# Designing a minibinder for YciH

The target is the stress response translation initiation inhibitor YciH, from Gammaproteobacteria.

Target sequence: MKPSSPLARSLPVRVGRETKGRGGKGVTLVTGLPLAPAQLEELARRFKRRCGSGGTVRGNTIEIQGDHRDELVAELIALGYAAKRSGG

Starting binder: GEEAQRRLRRRAEGLGFDVTQDYSDEEFGNALNIWRIAQRIAQELIDEAEALLAESGDEEESEAIRQYIETLRRNSRNFDPVMAAIIERHAAQ

Structure prediction before any mutation:
Amino acid sequence: MKPSSPLARSLPVRVGRETKGRGGKGVTLVTGLPLAPAQLEELARRFKRRCGSGGTVRGNTIEIQGDHRDELVAELIALGYAAKRSGG
Amino acid sequence: GEEAQRRLRRRAEGLGFDVTQDYSDEEFGNALNIWRIAQRIAQELIDEAEALLAESGDEEESEAIRQYIETLRRNSRNFDPVMAAIIERHAAQ
């Protein structure tokens, strides 16, 4: 999977965590992806497989259950995105 | 020279790193860990793609898989000089 354009690839993808209204380790949120809906669903399936966790696409955000920030940042970097861990 | 250093800094910024920063031991360890994971993932993705290529019977699909593999290899190669610079600078601290 590739970014959709060089300019879009220069924008940082952010990988954060949210615990509001969620038990345990919460969810990992991946935002800023320059991808069409079908591409987002494909990438979400890859992330779920890698993390061994459930997840879903909500709008332009991928949610993965649990705290998988480092692994998802690393995968995005391997795929060619500028990606940063955000939040704590 | 200067142009190569500017290109390296821009490449590093695109990956979330600063090759001119004096990283703490903790920050350095985190960067190394993410880099090691990224290289492992890149190789895993390449291996999976090569298996798909071996089973492909369609030349258009095969060419797309080859281009994907080359992109993964290029991305991995782009990360190496950034990490080498960070490692060298940290060792000099």

Every structure and outcome here comes from prediction, and none from measurement.

## Candidate 1: A42Y

Which direction does binding move with A42Y? Sharply downward, the prediction says. A42, in the binder's second helix, only grazes target A78. With tyrosine there, no reliable bound arrangement emerges. The large ring may be hard to accommodate in this version of the binder, but there are no new contacts to confirm that.

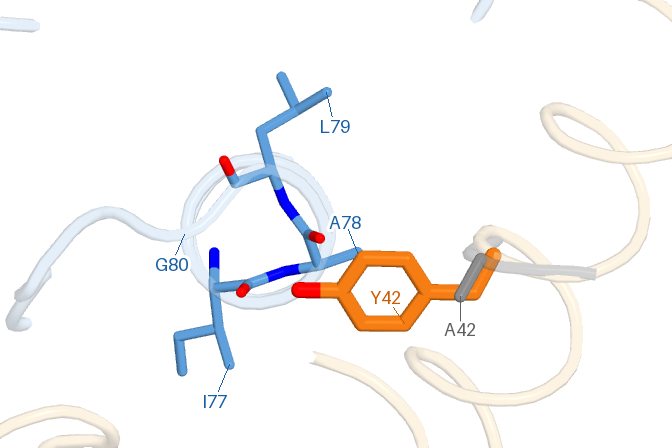
Binder mutation A42Y is overlaid on the earlier pose near target I77, A78 and L79, with the old side chain gray, the new one orange and target residues blue. Each close-up shows one of several predicted models, with close polar atoms joined by dashes; only those that persist from model to model count as bonds in the text.

## Candidate 2: N75L

Is binding lost with N75L? Yes, predicted binding declines steeply. N75, in the binder's third helix, hydrogen-bonds to the backbone of target A78. Leucine is similar in size but has no polar group to offer, and the binder finds no convincing placement. That bond may help position the starting design.

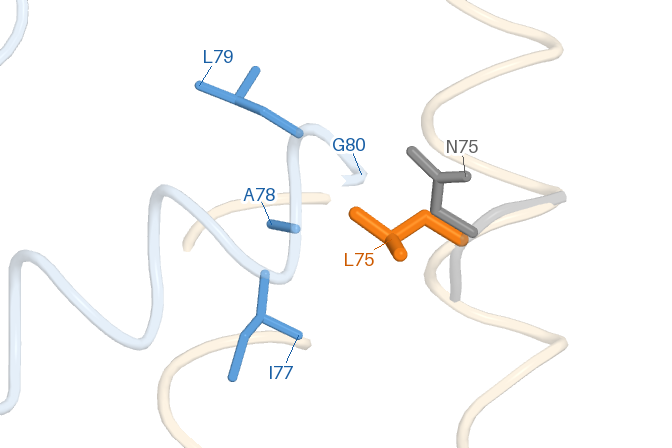
Binder mutation N75L is overlaid on the earlier pose near target A78, L79 and G80.

## Candidate 3: A42E

Should A42E be avoided? Yes, modelled binding drops a long way. The binder shifts to a different pose, where E42 brushes target T31 in place of alanine's light contact with target A78. A charged group is plausibly a poor neighbor for the nonpolar surface around A78.

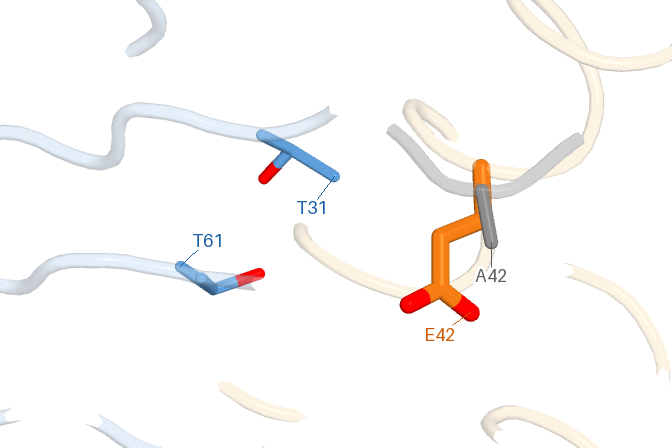
Binder mutation A42E is shown near target T31 and T61, with the old binder laid onto the variant's pose.

## Candidate 4: I41V

True or false: I41V strengthens binding to the target. False; binding is predicted to get weaker. From the binder's second helix, I41 rests against target R50, A74, E75 and A78. Valine, one carbon smaller, keeps R50 and E75 but loses both alanines. Binder L15 settles against target I77, which apparently does not compensate for the looser fit.

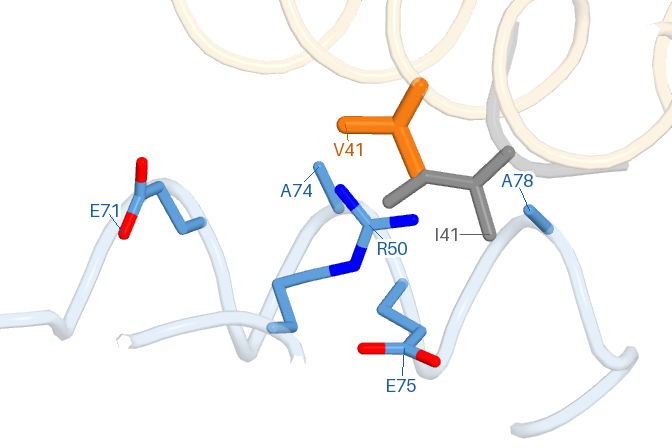
Binder mutation I41V is shown with target R50, A74, E75 and A78.

## Candidate 5: N75M

Could N75M weaken the interaction with the target? Yes, it is expected to weaken it greatly. Methionine is more flexible than leucine, but it cannot replace asparagine's hydrogen bond to the backbone of target A78 either, and the complex again has no dependable structure. Both results suggest that the starting binder benefits from a polar side chain here.

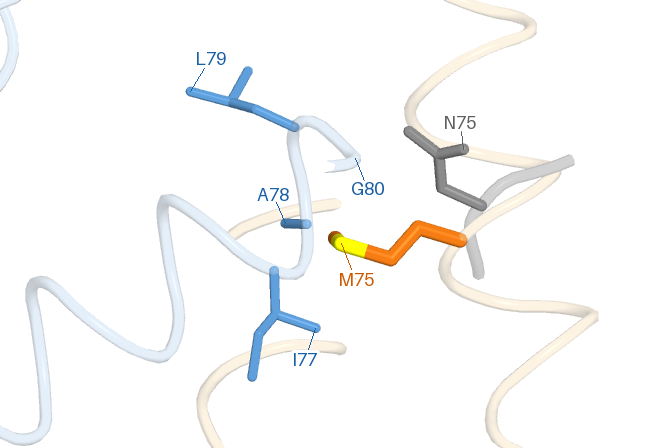
Binder mutation N75M is overlaid on the earlier pose near target A78, L79 and G80.

## Candidate 6: L15R

After L15R, how well does this binder bind? Far less well than before, by prediction. L15, in the binder's first helix, lightly touches target I77 and A83. Arginine lies against I77, so contact alone does not explain the decline. A likely cost is bringing a positive charge, which prefers water, up to a hydrophobic patch.

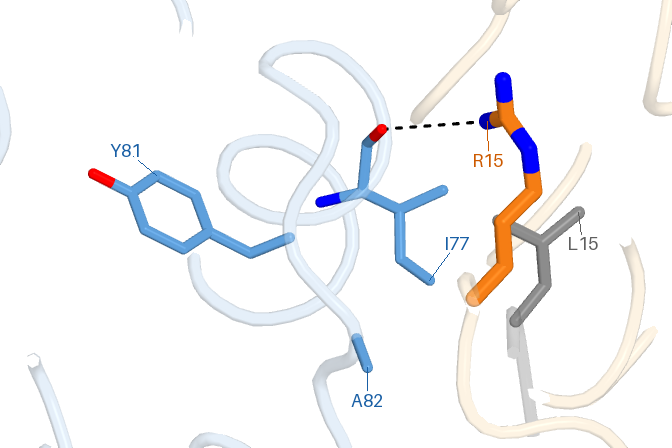
Binder mutation L15R is shown with target I77, Y81 and A82.

## Candidate 7: Y68R

Which direction does binding move with Y68R? Nowhere; computed binding stays about flat. Y68, in the binder's third helix, hydrogen-bonds to target R46, whereas arginine makes no lasting contact with the target. Binder L45 also loses touch with target L79. Neither interaction seems essential, but with nothing gained, the starting binder remains the best design so far.

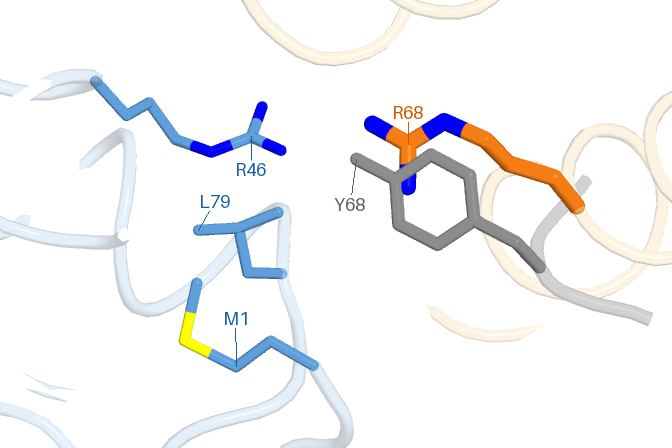
Binder mutation Y68R is shown with target M1, R46 and L79.

## Candidate 8: I41W

Is binding lost with I41W? Yes, it falls heavily in the prediction. Isoleucine fits among target R50, A74, E75 and A78, while tryptophan leaves the binder without a credible pose. Its double ring is probably too bulky. Since valine also does worse, this position appears sensitive to size in both directions.

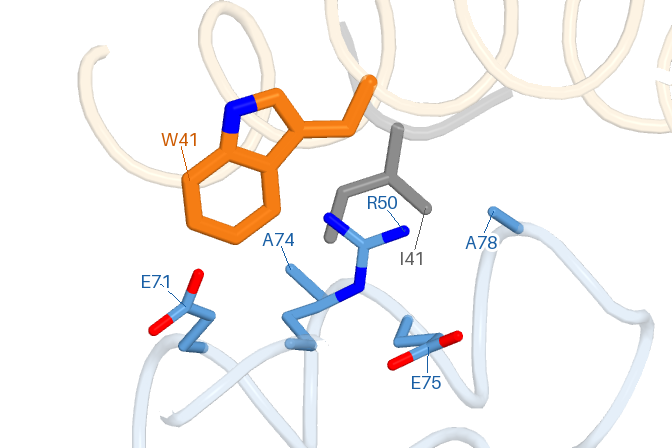
Binder mutation I41W is overlaid on the earlier pose with target R50, A74, E75 and A78.

## Candidate 9: L15F

Should L15F be avoided? No, it gives predicted binding a large boost. Where leucine only skims target I77 and A83, phenylalanine presses against I77, and its backbone hydrogen-bonds to the backbone of A83. Binder L45 loses its contact with target L79.

Arginine also reaches I77, so the difference probably lies in chemistry: an uncharged ring covers the hydrophobic surface and may seat the main chain beside the target's strand. L15F is carried forward, making this the best design so far.

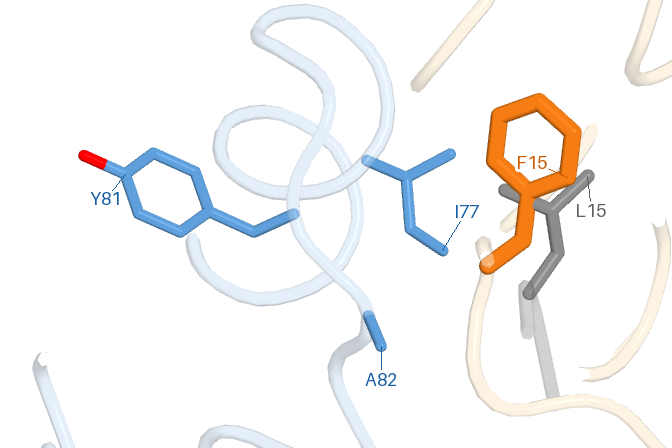
Binder mutation L15F is shown with target I77, Y81 and A82.

## Candidate 10: N30Q

True or false: N30Q strengthens binding to the target. False; modelled binding is essentially unchanged from the L15F design. N30, in the binder's second helix, has only slight contact with target R85. The longer glutamine lies along R85 and hydrogen-bonds to it. Such a bond may do little more than replace bonds to water, and the mutation is not kept.

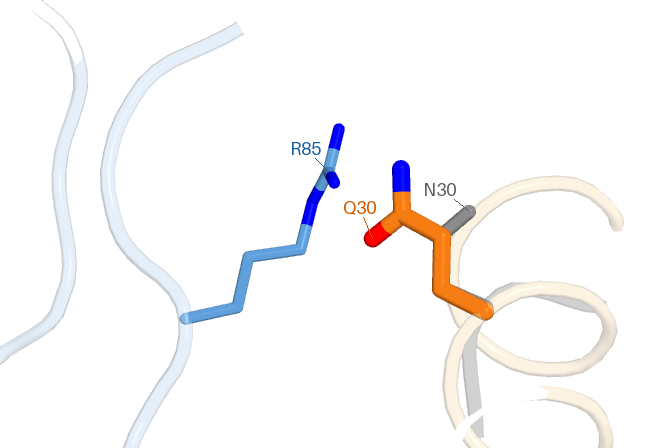
Binder mutation N30Q is shown with target R85.

## Candidate 11: I34Y

Could I34Y weaken the interaction with the target? Yes, a severe weakening is predicted. I34, in the binder's second helix, nestles against target D70, V73 and A74. With tyrosine the binder adopts another pose, and the ring meets target L29 and R58 instead. The original spot likely has too little room for it.

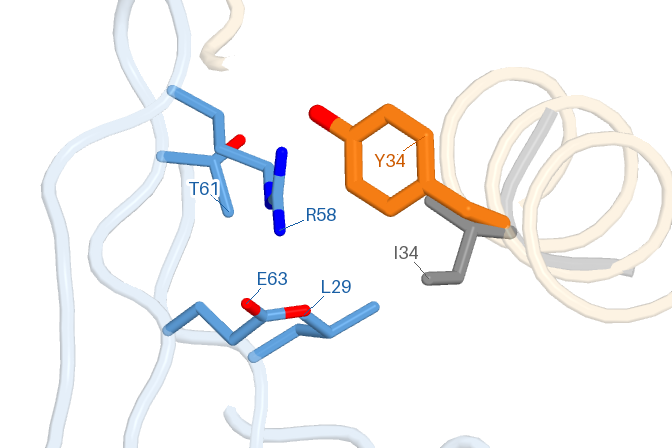
Binder mutation I34Y is shown with target L29 and R58, with the old binder laid onto the variant's pose.

## Candidate 12: A38W

After A38W, how well does this binder bind? Much less well, according to the prediction. A38, in the binder's second helix, sits against target A74, and with tryptophan no trustworthy complex forms. Two facing alanines let helices approach closely, so a large ring would presumably force them apart.

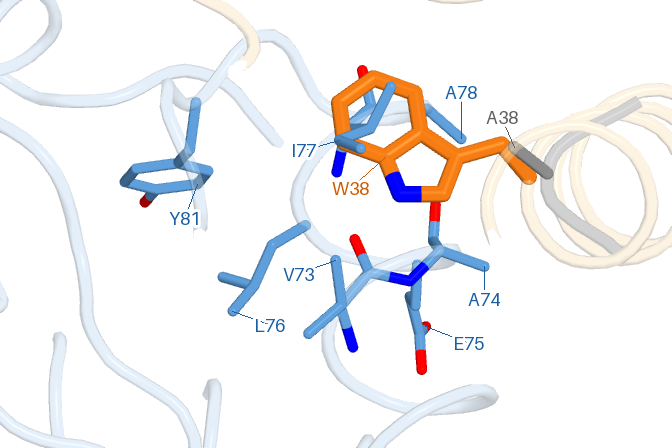
Binder mutation A38W is overlaid on the earlier pose near target V73, A74, I77 and A78.

## Candidate 13: Y68Q

Which direction does binding move with Y68Q? Downward, in the prediction. Tyrosine's hydrogen bond to target R46 disappears, and glutamine merely brushes target M1. Arginine gives up the same bond with little effect, although in the binder without F15, so the contacts do not fully explain this decline. Y68 stays.

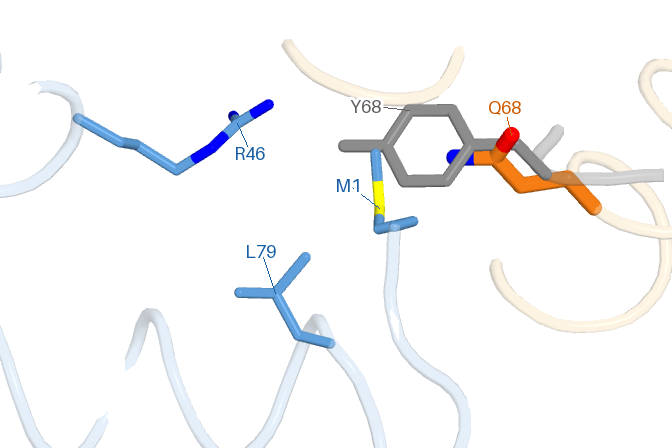
Binder mutation Y68Q is shown with target M1, R46 and L79.

## Candidate 14: A42Y

Is binding lost with A42Y, now made in the L15F design? No, a gain is predicted. Tyrosine turns alanine's glancing contact with target A78 into a firm one, and binder L45 also comes to rest on A78. In exchange, binder F17 leaves target I77, and binder N75 loses its hydrogen bond to the backbone of A78.

The same mutation does far worse in the starting binder, which differs only at position 15. Perhaps F15 anchors the binder well enough for the interface to adjust around the ring and spare the N75 bond. A42Y joins L15F in the best design so far.

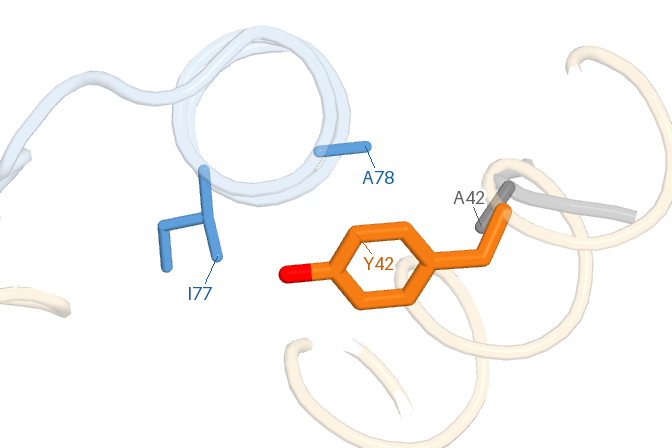
Binder mutation A42Y is shown with target I77 and A78.

## Candidate 15: I34V

Should I34V be avoided? Not necessarily; it is predicted to be neutral. Valine keeps isoleucine's contacts with target D70, V73 and A74, although binder G16 loses a backbone hydrogen bond to target K84. Unlike tyrosine, a compact, branched side chain seems to fit this spot. It brings no advantage, so I34 is retained.

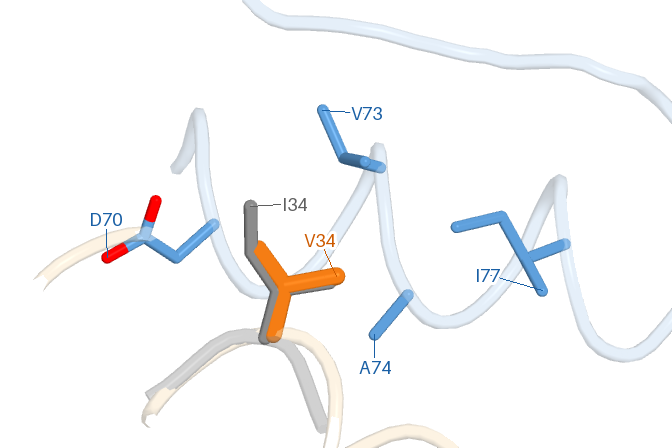
Binder mutation I34V is shown with target D70, V73 and A74.

## Candidate 16: Y42E

True or false: Y42E strengthens binding to the target. False; computed binding gets far weaker. The ring that covers target A78 is gone, and the binder's placement becomes uncertain. Glutamate does badly here with either leucine or phenylalanine at binder position 15, which suggests that the surface around A78 disfavors a negative charge. Y42 stays.

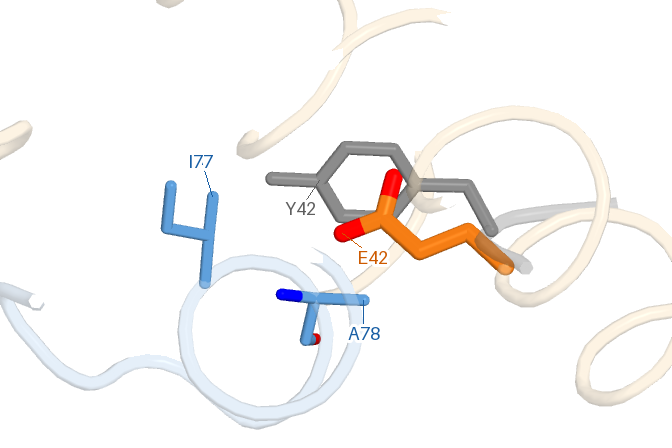
Binder mutation Y42E is overlaid on the earlier pose near target I77 and A78.

## What this target wants

The best design overall is candidate 14, carrying L15F and A42Y. It is predicted to bind far better than the starting binder, with a confidently modelled interface.

Final binder: GEEAQRRLRRRAEGFGFDVTQDYSDEEFGNALNIWRIAQRIYQELIDEAEALLAESGDEEESEAIRQYIETLRRNSRNFDPVMAAIIERHAAQ

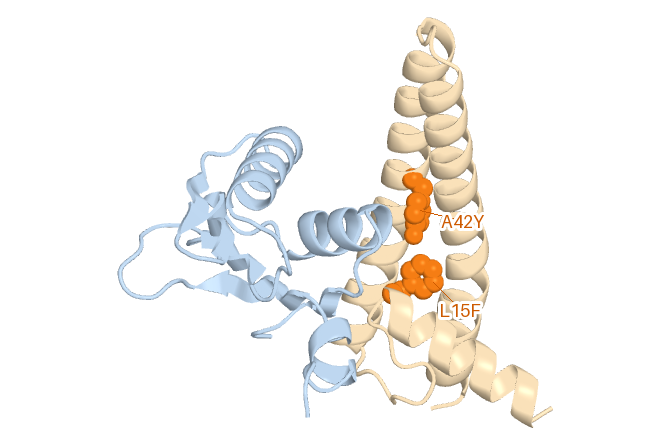
The final complex has the target in pale blue, the binder in pale orange and the side chains that differ from the start as orange spheres.

The predictions favor close hydrophobic packing along the target helix bearing V73, A74, I77 and A78. The binder's second helix supplies most of it through I34, I37, A38, I41, Y42 and L45. Size matters: binder position 34 accepts isoleucine or valine, 38 does better with alanine than tryptophan, and 41 prefers isoleucine to both valine and tryptophan.

Aromatic rings are favored at two binder positions. F15 joins binder F79 against target I77, and Y42 covers target A78, though its predicted benefit appears only with F15 present.

Polar contacts border this core. Binder E44 forms a salt bridge with target R50, binder N33 hydrogen-bonds to target D70, and the backbones of binder F15 and G16 bond to target A83 and K84. An extra hydrogen bond to target R85 brings no clear predicted gain.

The predictions argue against bulky rings at binder positions 34, 38 and 41, arginine at 15, glutamate at 42 and glutamine at 68. Leucine and methionine at 75 are also disfavored, at least in the starting binder.